Researcher: The target is UDP-4-amino-4,6-dideoxy-N-acetyl-beta-L-altrosamine N-acetyltransferase from Acinetobacter baumannii, and the binder is a nanobody, numbered sequentially along its chain.

Target: MLDQKNAQLRLLGHDDLEMVLQWRNHDDIRKWMDNSDIITLSDHFAWFERNKNRTDRLFYIFEYQQQPQGYISFVMIPNSTAYEWGFYIKPDAEKGMGQLLGNIALNHAFNKLGLEKGFGQVLSFN

Starting design: EVQLVESGGGLVQAGGSLRLSCVASGITISSRTLAWYRQPPGNERDWVATILKSGPVYADSVKGRFTVSRDNAKNTLYLQMNSLEPEDTATYYCWDDRNKIWGQGTLVTVSS

How does it sit?

Modeller: Every structure and outcome here is a computed prediction, untested by experiment. The site is mostly helical. The binder's Trp47, Thr50, Leu52 and Val57 gather around the target's Phe45. Binder residues Thr33, Ser54 and Asp97 hydrogen-bond to target Asp15, Glu18 and His14 respectively. In the framework, Tyr37 bonds to target Glu49 and Lys52, while Asp60 lies near the target's similarly charged Asp43.

Researcher: In the first trial, should I expect p.Val57Leu to leave binding intact or change it?

Modeller: Expect a large change for the worse. Val57, in CDR2, nestles against the target's Leu41, Ser42 and Phe45, whereas the leucine variant has no reliable placement. Leucine is also hydrophobic, but longer and branched farther out, so shape may be the problem.

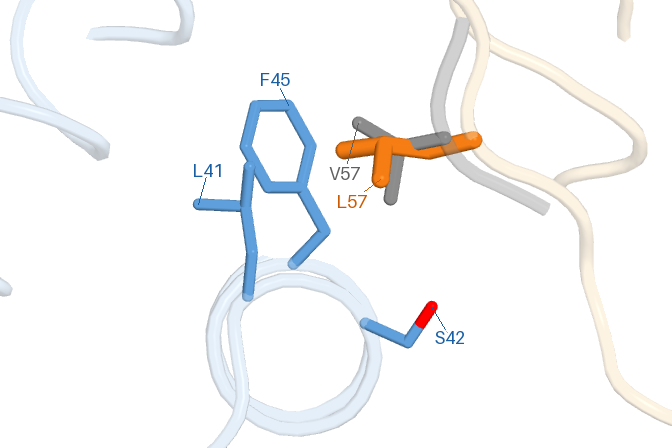
The p.Val57Leu substitution beside Leu41, Ser42 and Phe45, with the old side chain gray, the new one orange and target residues blue. These views use one predicted model apiece and draw its polar contacts as dashes; some don't hold up in repeat predictions, and the text doesn't count them.

Researcher: Would swapping the working design for p.Val57Leu/p.Asp97Pro improve predicted binding?

Modeller: No, it is a major predicted setback. Proline cannot make the side-chain hydrogen bonds that CDR3's Asp97 offers target His14. But Leu57 alone already unsettles the complex, so the proline's own cost is unknown.

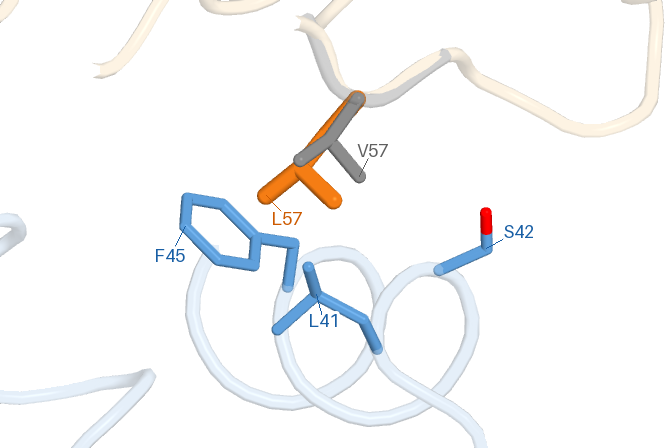
The p.Val57Leu substitution near target Leu41, Ser42 and Phe45, overlaid on the earlier pose.

Researcher: Does p.Tyr58Leu/p.Asp97Tyr strengthen modelled binding?

Modeller: No, modelled binding gets much weaker, with no dependable pose. Tyr58 in CDR2 has a backbone hydrogen bond to target Ser42, and Asp97 holds target His14. A bulky ring may fit poorly in the aspartate's place, but neither substitution is isolated.

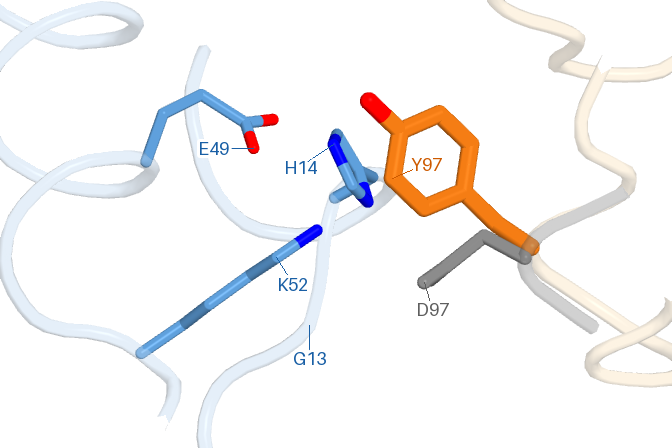
The p.Asp97Tyr substitution near target Gly13, His14, Glu49 and Lys52, overlaid on the earlier pose.

Researcher: Evaluate the effect of p.Ser54Thr on predicted affinity.

Modeller: Predicted affinity decreases. Ser54 in CDR2 hydrogen-bonds to target Glu18. Threonine keeps a hydroxyl, yet its complex is uncertain, so perhaps the added methyl crowds the spot or misdirects that hydroxyl.

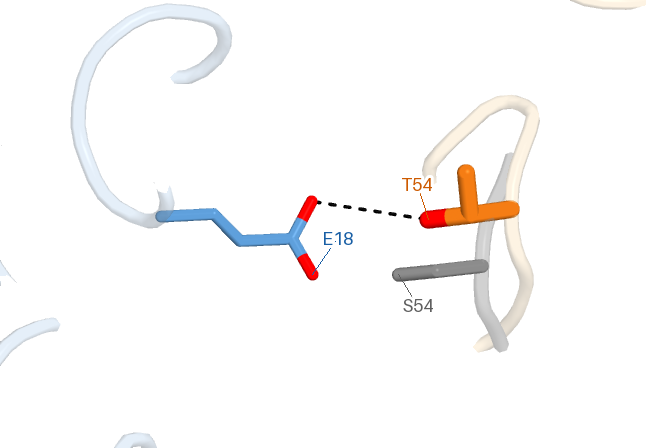
The p.Ser54Thr substitution beside target Glu18.

Researcher: Is p.Ser54Ala predicted to bind more tightly than the working design?

Modeller: No, far less tightly in the prediction, and without a settled pose. Alanine is small but lacks the hydroxyl that bonds to target Glu18. Taken with threonine, this suggests that both size and hydrogen bonding matter.

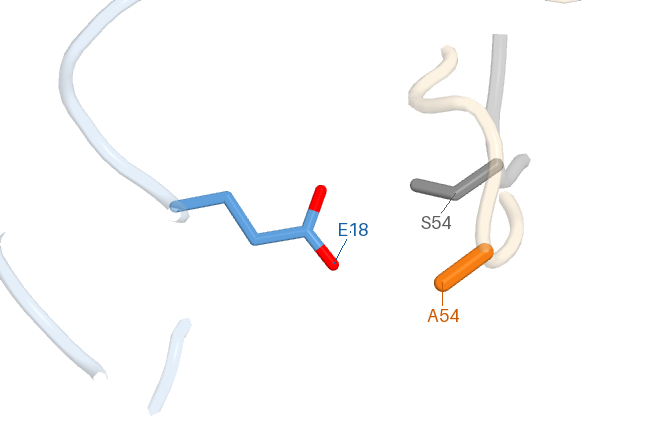
The p.Ser54Ala substitution beside target Glu18.

Researcher: How would p.Pro56Ser change the interaction?

Modeller: It likely wouldn't change the predicted strength. Neither residue at this CDR2 position keeps steady contact with the target. Binder Thr33 gains packing against target His14, while Tyr58 and Lys63 lose their bonds to target Ser42 and Asp97 loses one to His14. Those bonds seem individually negotiable.

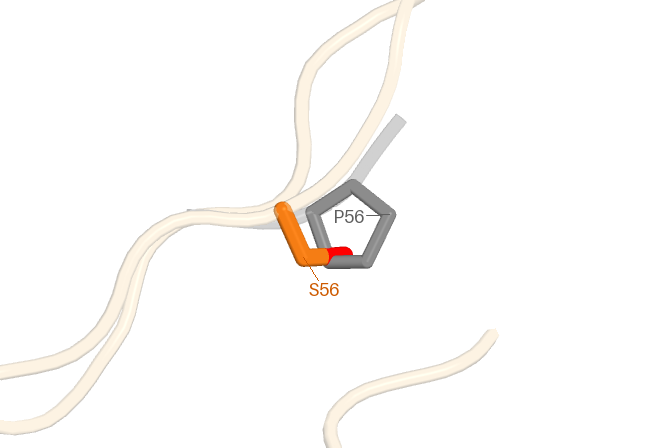
The p.Pro56Ser substitution, with no target residue near enough to draw.

Researcher: Should I expect p.Leu52Ser to alter binding?

Modeller: Yes, the prediction changes for the better. Leu52 in CDR2 rests against target Glu18 and Phe45. Serine instead hydrogen-bonds to Glu18, plausibly suiting a carboxylate better than a hydrocarbon does. Ser54 adds a backbone bond to Glu18, Thr33 settles against target His14, and Asp60 no longer sits near target Asp43. Thr33's bond to target Asp15 and one from Asp97 to His14 are lost. This becomes the working design.

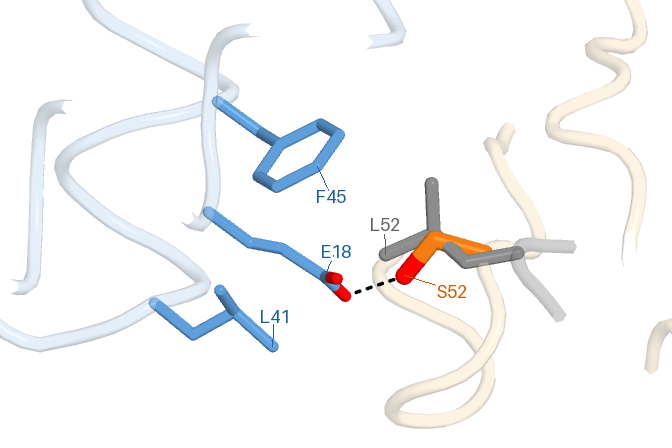
The p.Leu52Ser substitution among target Glu18, Leu41 and Phe45.

Researcher: With Ser52 in place, would adopting p.Val57Leu improve predicted binding?

Modeller: No, it is again a severe predicted setback. Valine's fit against target Leu41, Ser42 and Phe45 gives way to an uncertain pose, so the change at 52 does not make leucine acceptable.

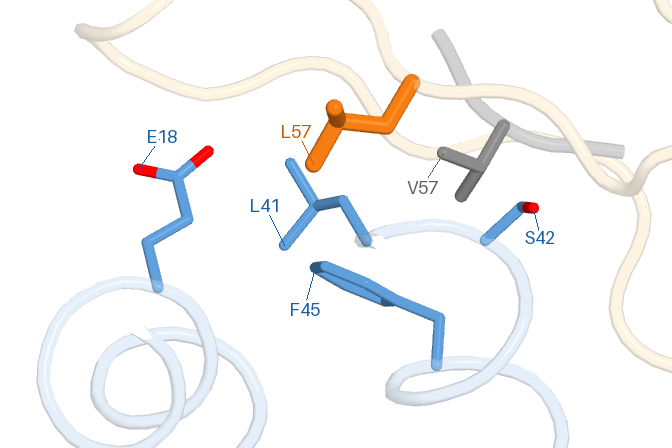
The p.Val57Leu substitution near target Glu18, Leu41, Ser42 and Phe45.

Researcher: Does p.Val57Lys strengthen computed binding?

Modeller: No, computed binding gets far weaker, and no convincing complex forms. A long, charged side chain probably suits the target's hydrophobic Leu41 and Phe45 poorly.

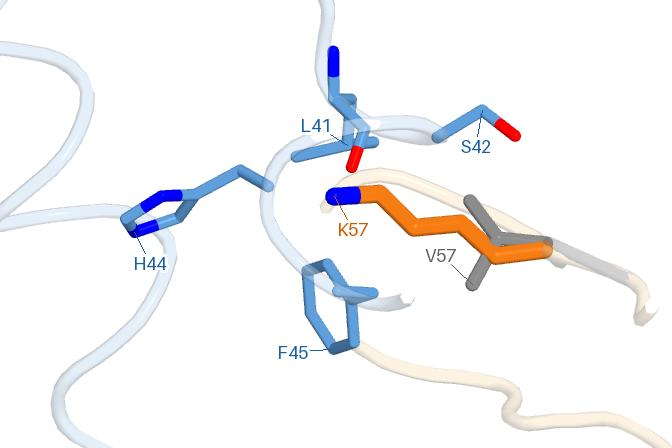
The p.Val57Lys substitution near target Leu41, Ser42, His44 and Phe45, overlaid on the earlier pose.

Researcher: What does p.Ser54Lys do to predicted affinity?

Modeller: Predicted affinity drops sharply. Lysine could in principle pair with target Glu18, but the variant finds no secure position. Ser54 holds that glutamate through both backbone and side chain, a close arrangement that lysine is probably too long to reproduce.

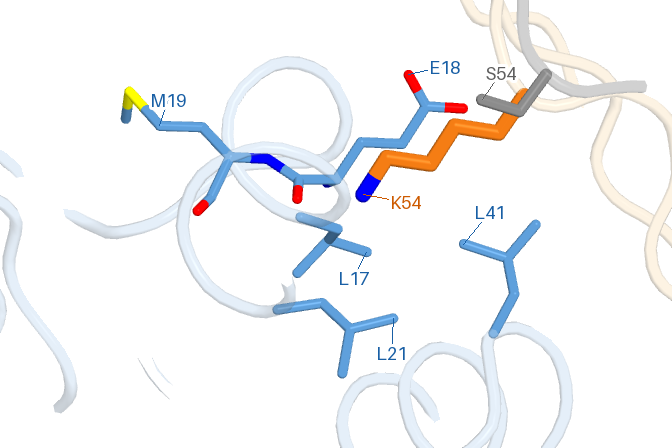
The p.Ser54Lys substitution near target Leu17, Glu18, Met19, Leu21 and Leu41, overlaid on the earlier pose.

Researcher: Is p.Thr50Gln/p.Ser54Gly expected to bind more tightly than the working design?

Modeller: No, it is expected to bind much less tightly, with its placement unresolved. Glutamine puts a longer polar group where CDR2's Thr50 meets target Phe45, and glycine removes a hydroxyl from beside target Glu18. Either could be responsible.

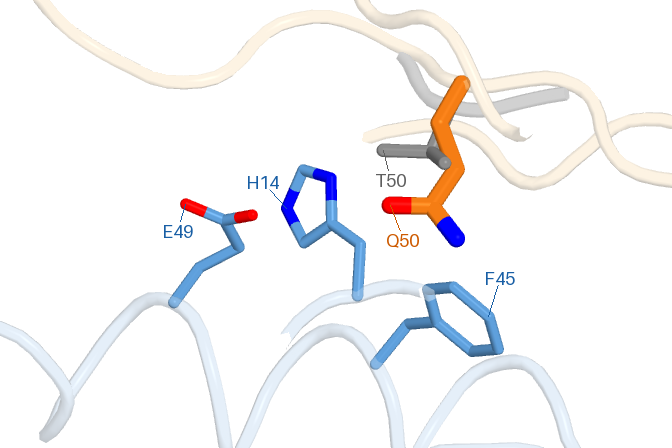
The p.Thr50Gln substitution near target His14, Phe45 and Glu49, overlaid on the earlier pose.

Researcher: How would p.Ser54Gly alone change the interaction?

Modeller: It would greatly weaken it, by prediction, again leaving the pose uncertain. Glycine loses the side-chain bond to target Glu18 and may loosen the loop. That is enough to account for the previous trial, so Gln50 remains unjudged.

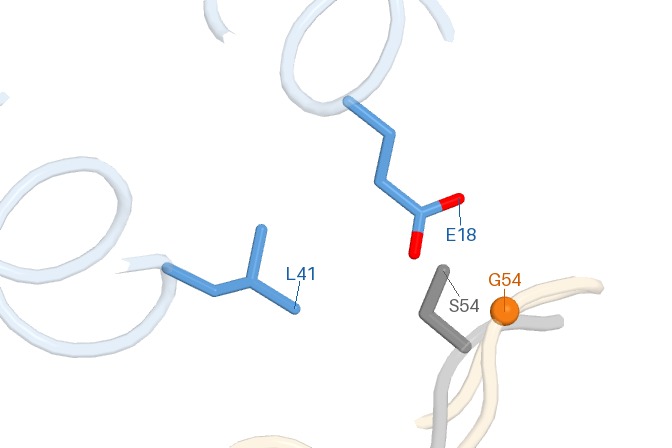
The p.Ser54Gly substitution near target Glu18 and Leu41.

Researcher: Should I expect p.Gly55Ala/p.Tyr58Pro to leave binding as it is?

Modeller: Expect a change for the better. Gly55 has no steady contact, and alanine only grazes target Glu18 and Leu41. Position 58 just brushes target Ser42 before and after. Elsewhere, Ser52 now packs against target Glu18 and Phase45's ring, and Thr33 gains a backbone bond to target Asp15. Both substitutions restrict the backbone and may steady CDR2, though neither can be credited alone. The working design keeps both.

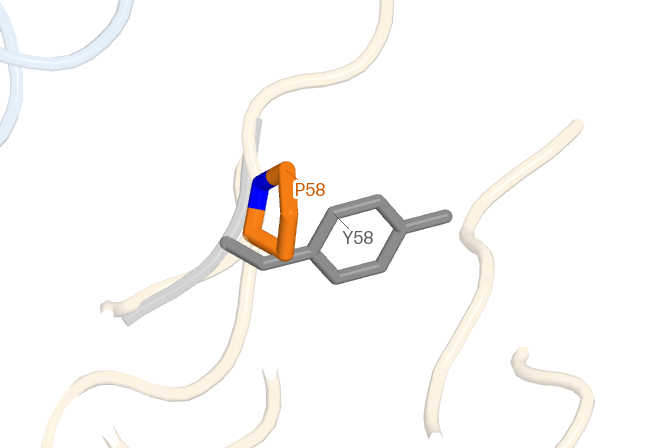
The p.Tyr58Pro substitution, with no target residue near enough to draw.

Researcher: Would moving to p.Val57Pro improve predicted binding?

Modeller: No, it is a large predicted setback, with no trustworthy pose. Proline may distort the backbone that presents this position to target Leu41, Ser42 and Phase45.

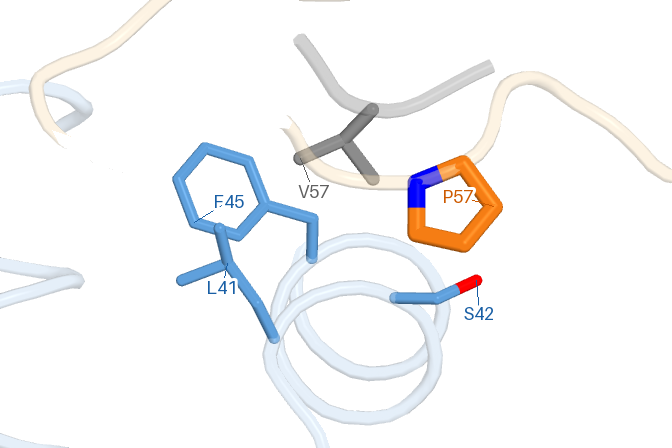
The p.Val57Pro substitution near target Leu41, Ser42 and Phe45, overlaid on the earlier pose.

Researcher: Does p.Ala35Pro strengthen modelled binding?

Modeller: Yes, it strengthens modelled binding greatly. Ala35 in CDR1 scarcely reaches target His14, whereas proline's ring packs against it. Binder Arg32 also gains packing and a salt bridge with target Asp15, and Thr33 meets target Phe45. Proline may both fill a gap and hold CDR1 in a useful shape. It joins the working design.

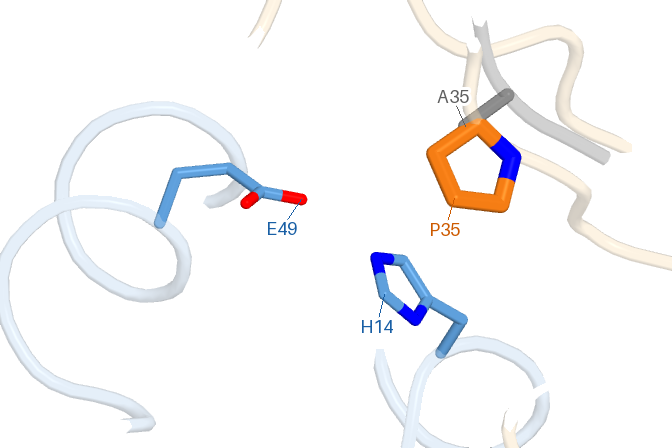
The p.Ala35Pro substitution near target His14 and Glu49.

Researcher: Evaluate the predicted effect of p.Arg32Thr on affinity.

Modeller: Predicted affinity decreases. Arg32 in CDR1 lies against target Asp15 and pairs with its charge. Short, neutral threonine hardly reaches it, which suggests that arginine's length and charge contribute.

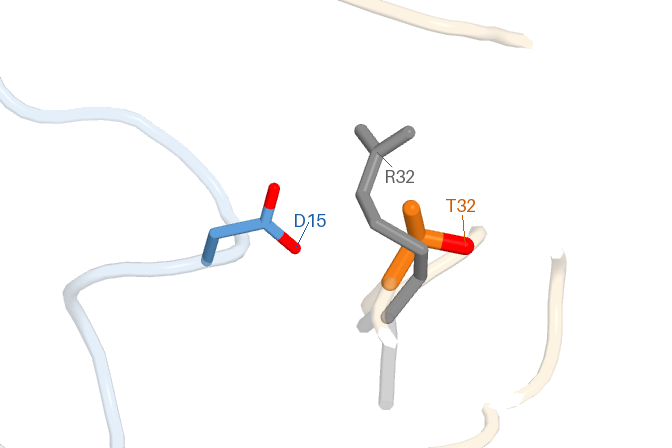
The p.Arg32Thr substitution beside target Asp15.

Researcher: Is p.Arg98Phe predicted to bind more tightly than the working design?

Modeller: No, about as tightly in the prediction. Arg98 in CDR3 also forms a salt bridge with target Asp15, which phenylalanine only skims. That bridge seems dispensable, perhaps because Arg32 remains. The working design keeps Arg98.

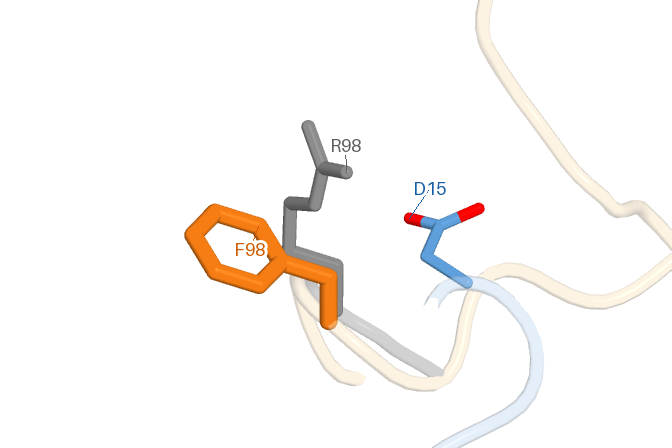
The p.Arg98Phe substitution beside target Asp15.

Researcher: How would p.Val57Ile change the interaction?

Modeller: Its predicted strength would likely stay the same. Isoleucine retains the packing against target Leu41, Ser42 and Phe45. Like valine, and unlike leucine, lysine or proline, it branches at the beta carbon. That shape may be what fits, although the surrounding design has also changed since those trials. Valine stays.

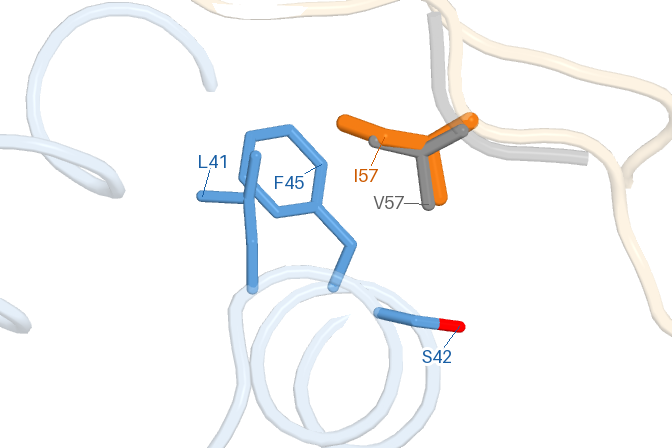
The p.Val57Ile substitution beside target Leu41, Ser42 and Phe45.

Researcher: Should I expect p.Trp95Leu to leave binding intact or change it?

Modeller: Expect it to stay intact. Both side chains at this CDR3 position make only glancing contact with target His14, so the large ring apparently adds little. The working design keeps tryptophan.

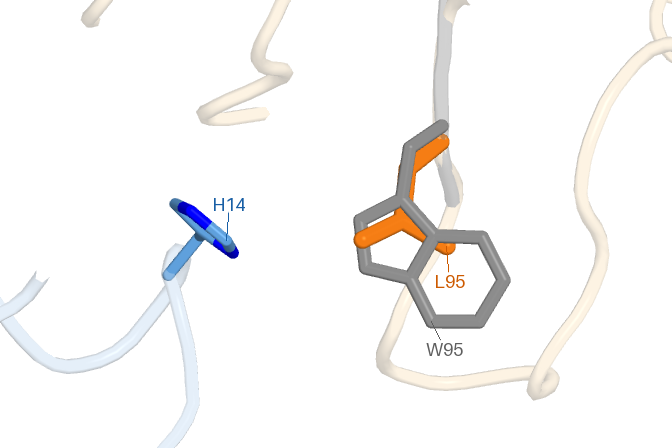
The p.Trp95Leu substitution beside target His14.

Researcher: Which design comes out best overall?

Modeller: The one carrying p.Ala35Pro/p.Leu52Ser/p.Gly55Ala/p.Tyr58Pro. It has a confidently modelled interface and is predicted to bind far better than the start.

Final design: EVQLVESGGGLVQAGGSLRLSCVASGITISSRTLPWYRQPPGNERDWVATISKSAPVPADSVKGRFTVSRDNAKNTLYLQMNSLEPEDTATYYCWDDRNKIWGQGTLVTVSS

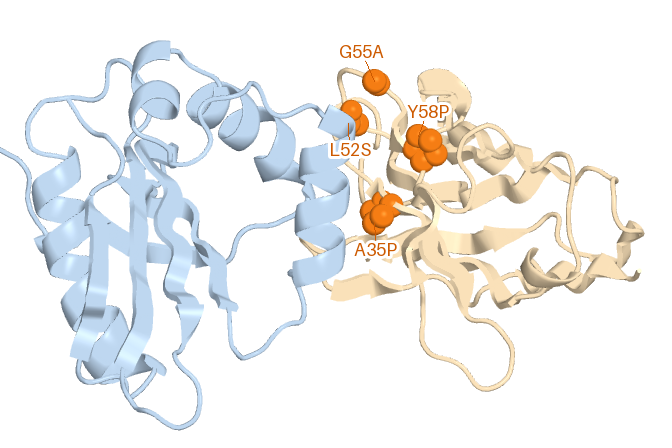
The whole final complex, with the target pale blue, the binder pale orange and side chains that differ from the start as orange spheres.

Researcher: What does this target want from a binder?

Modeller: The predictions favor small hydroxyl side chains facing its Glu18, with serine at binder positions 52 and 54. Against its Leu41, Ser42 and Phe45, they favor a beta-branched hydrophobic residue at 57, either valine or isoleucine. Its His14 suits proline at 35, and its Asp15 suits arginine at 32. Ala55 and Pro58 help as a pair, possibly by stiffening CDR2.

The binder's Tyr37, Trp47, Thr33, Thr50 and Asp97 complete the interface, though no trial changes any of them alone. Positions 56, 95 and 98 tolerate the replacements tried. The predictions argue against leucine, lysine or proline at 57, against threonine, alanine, lysine or glycine at 54, and against trading Arg32 for a short, neutral side chain.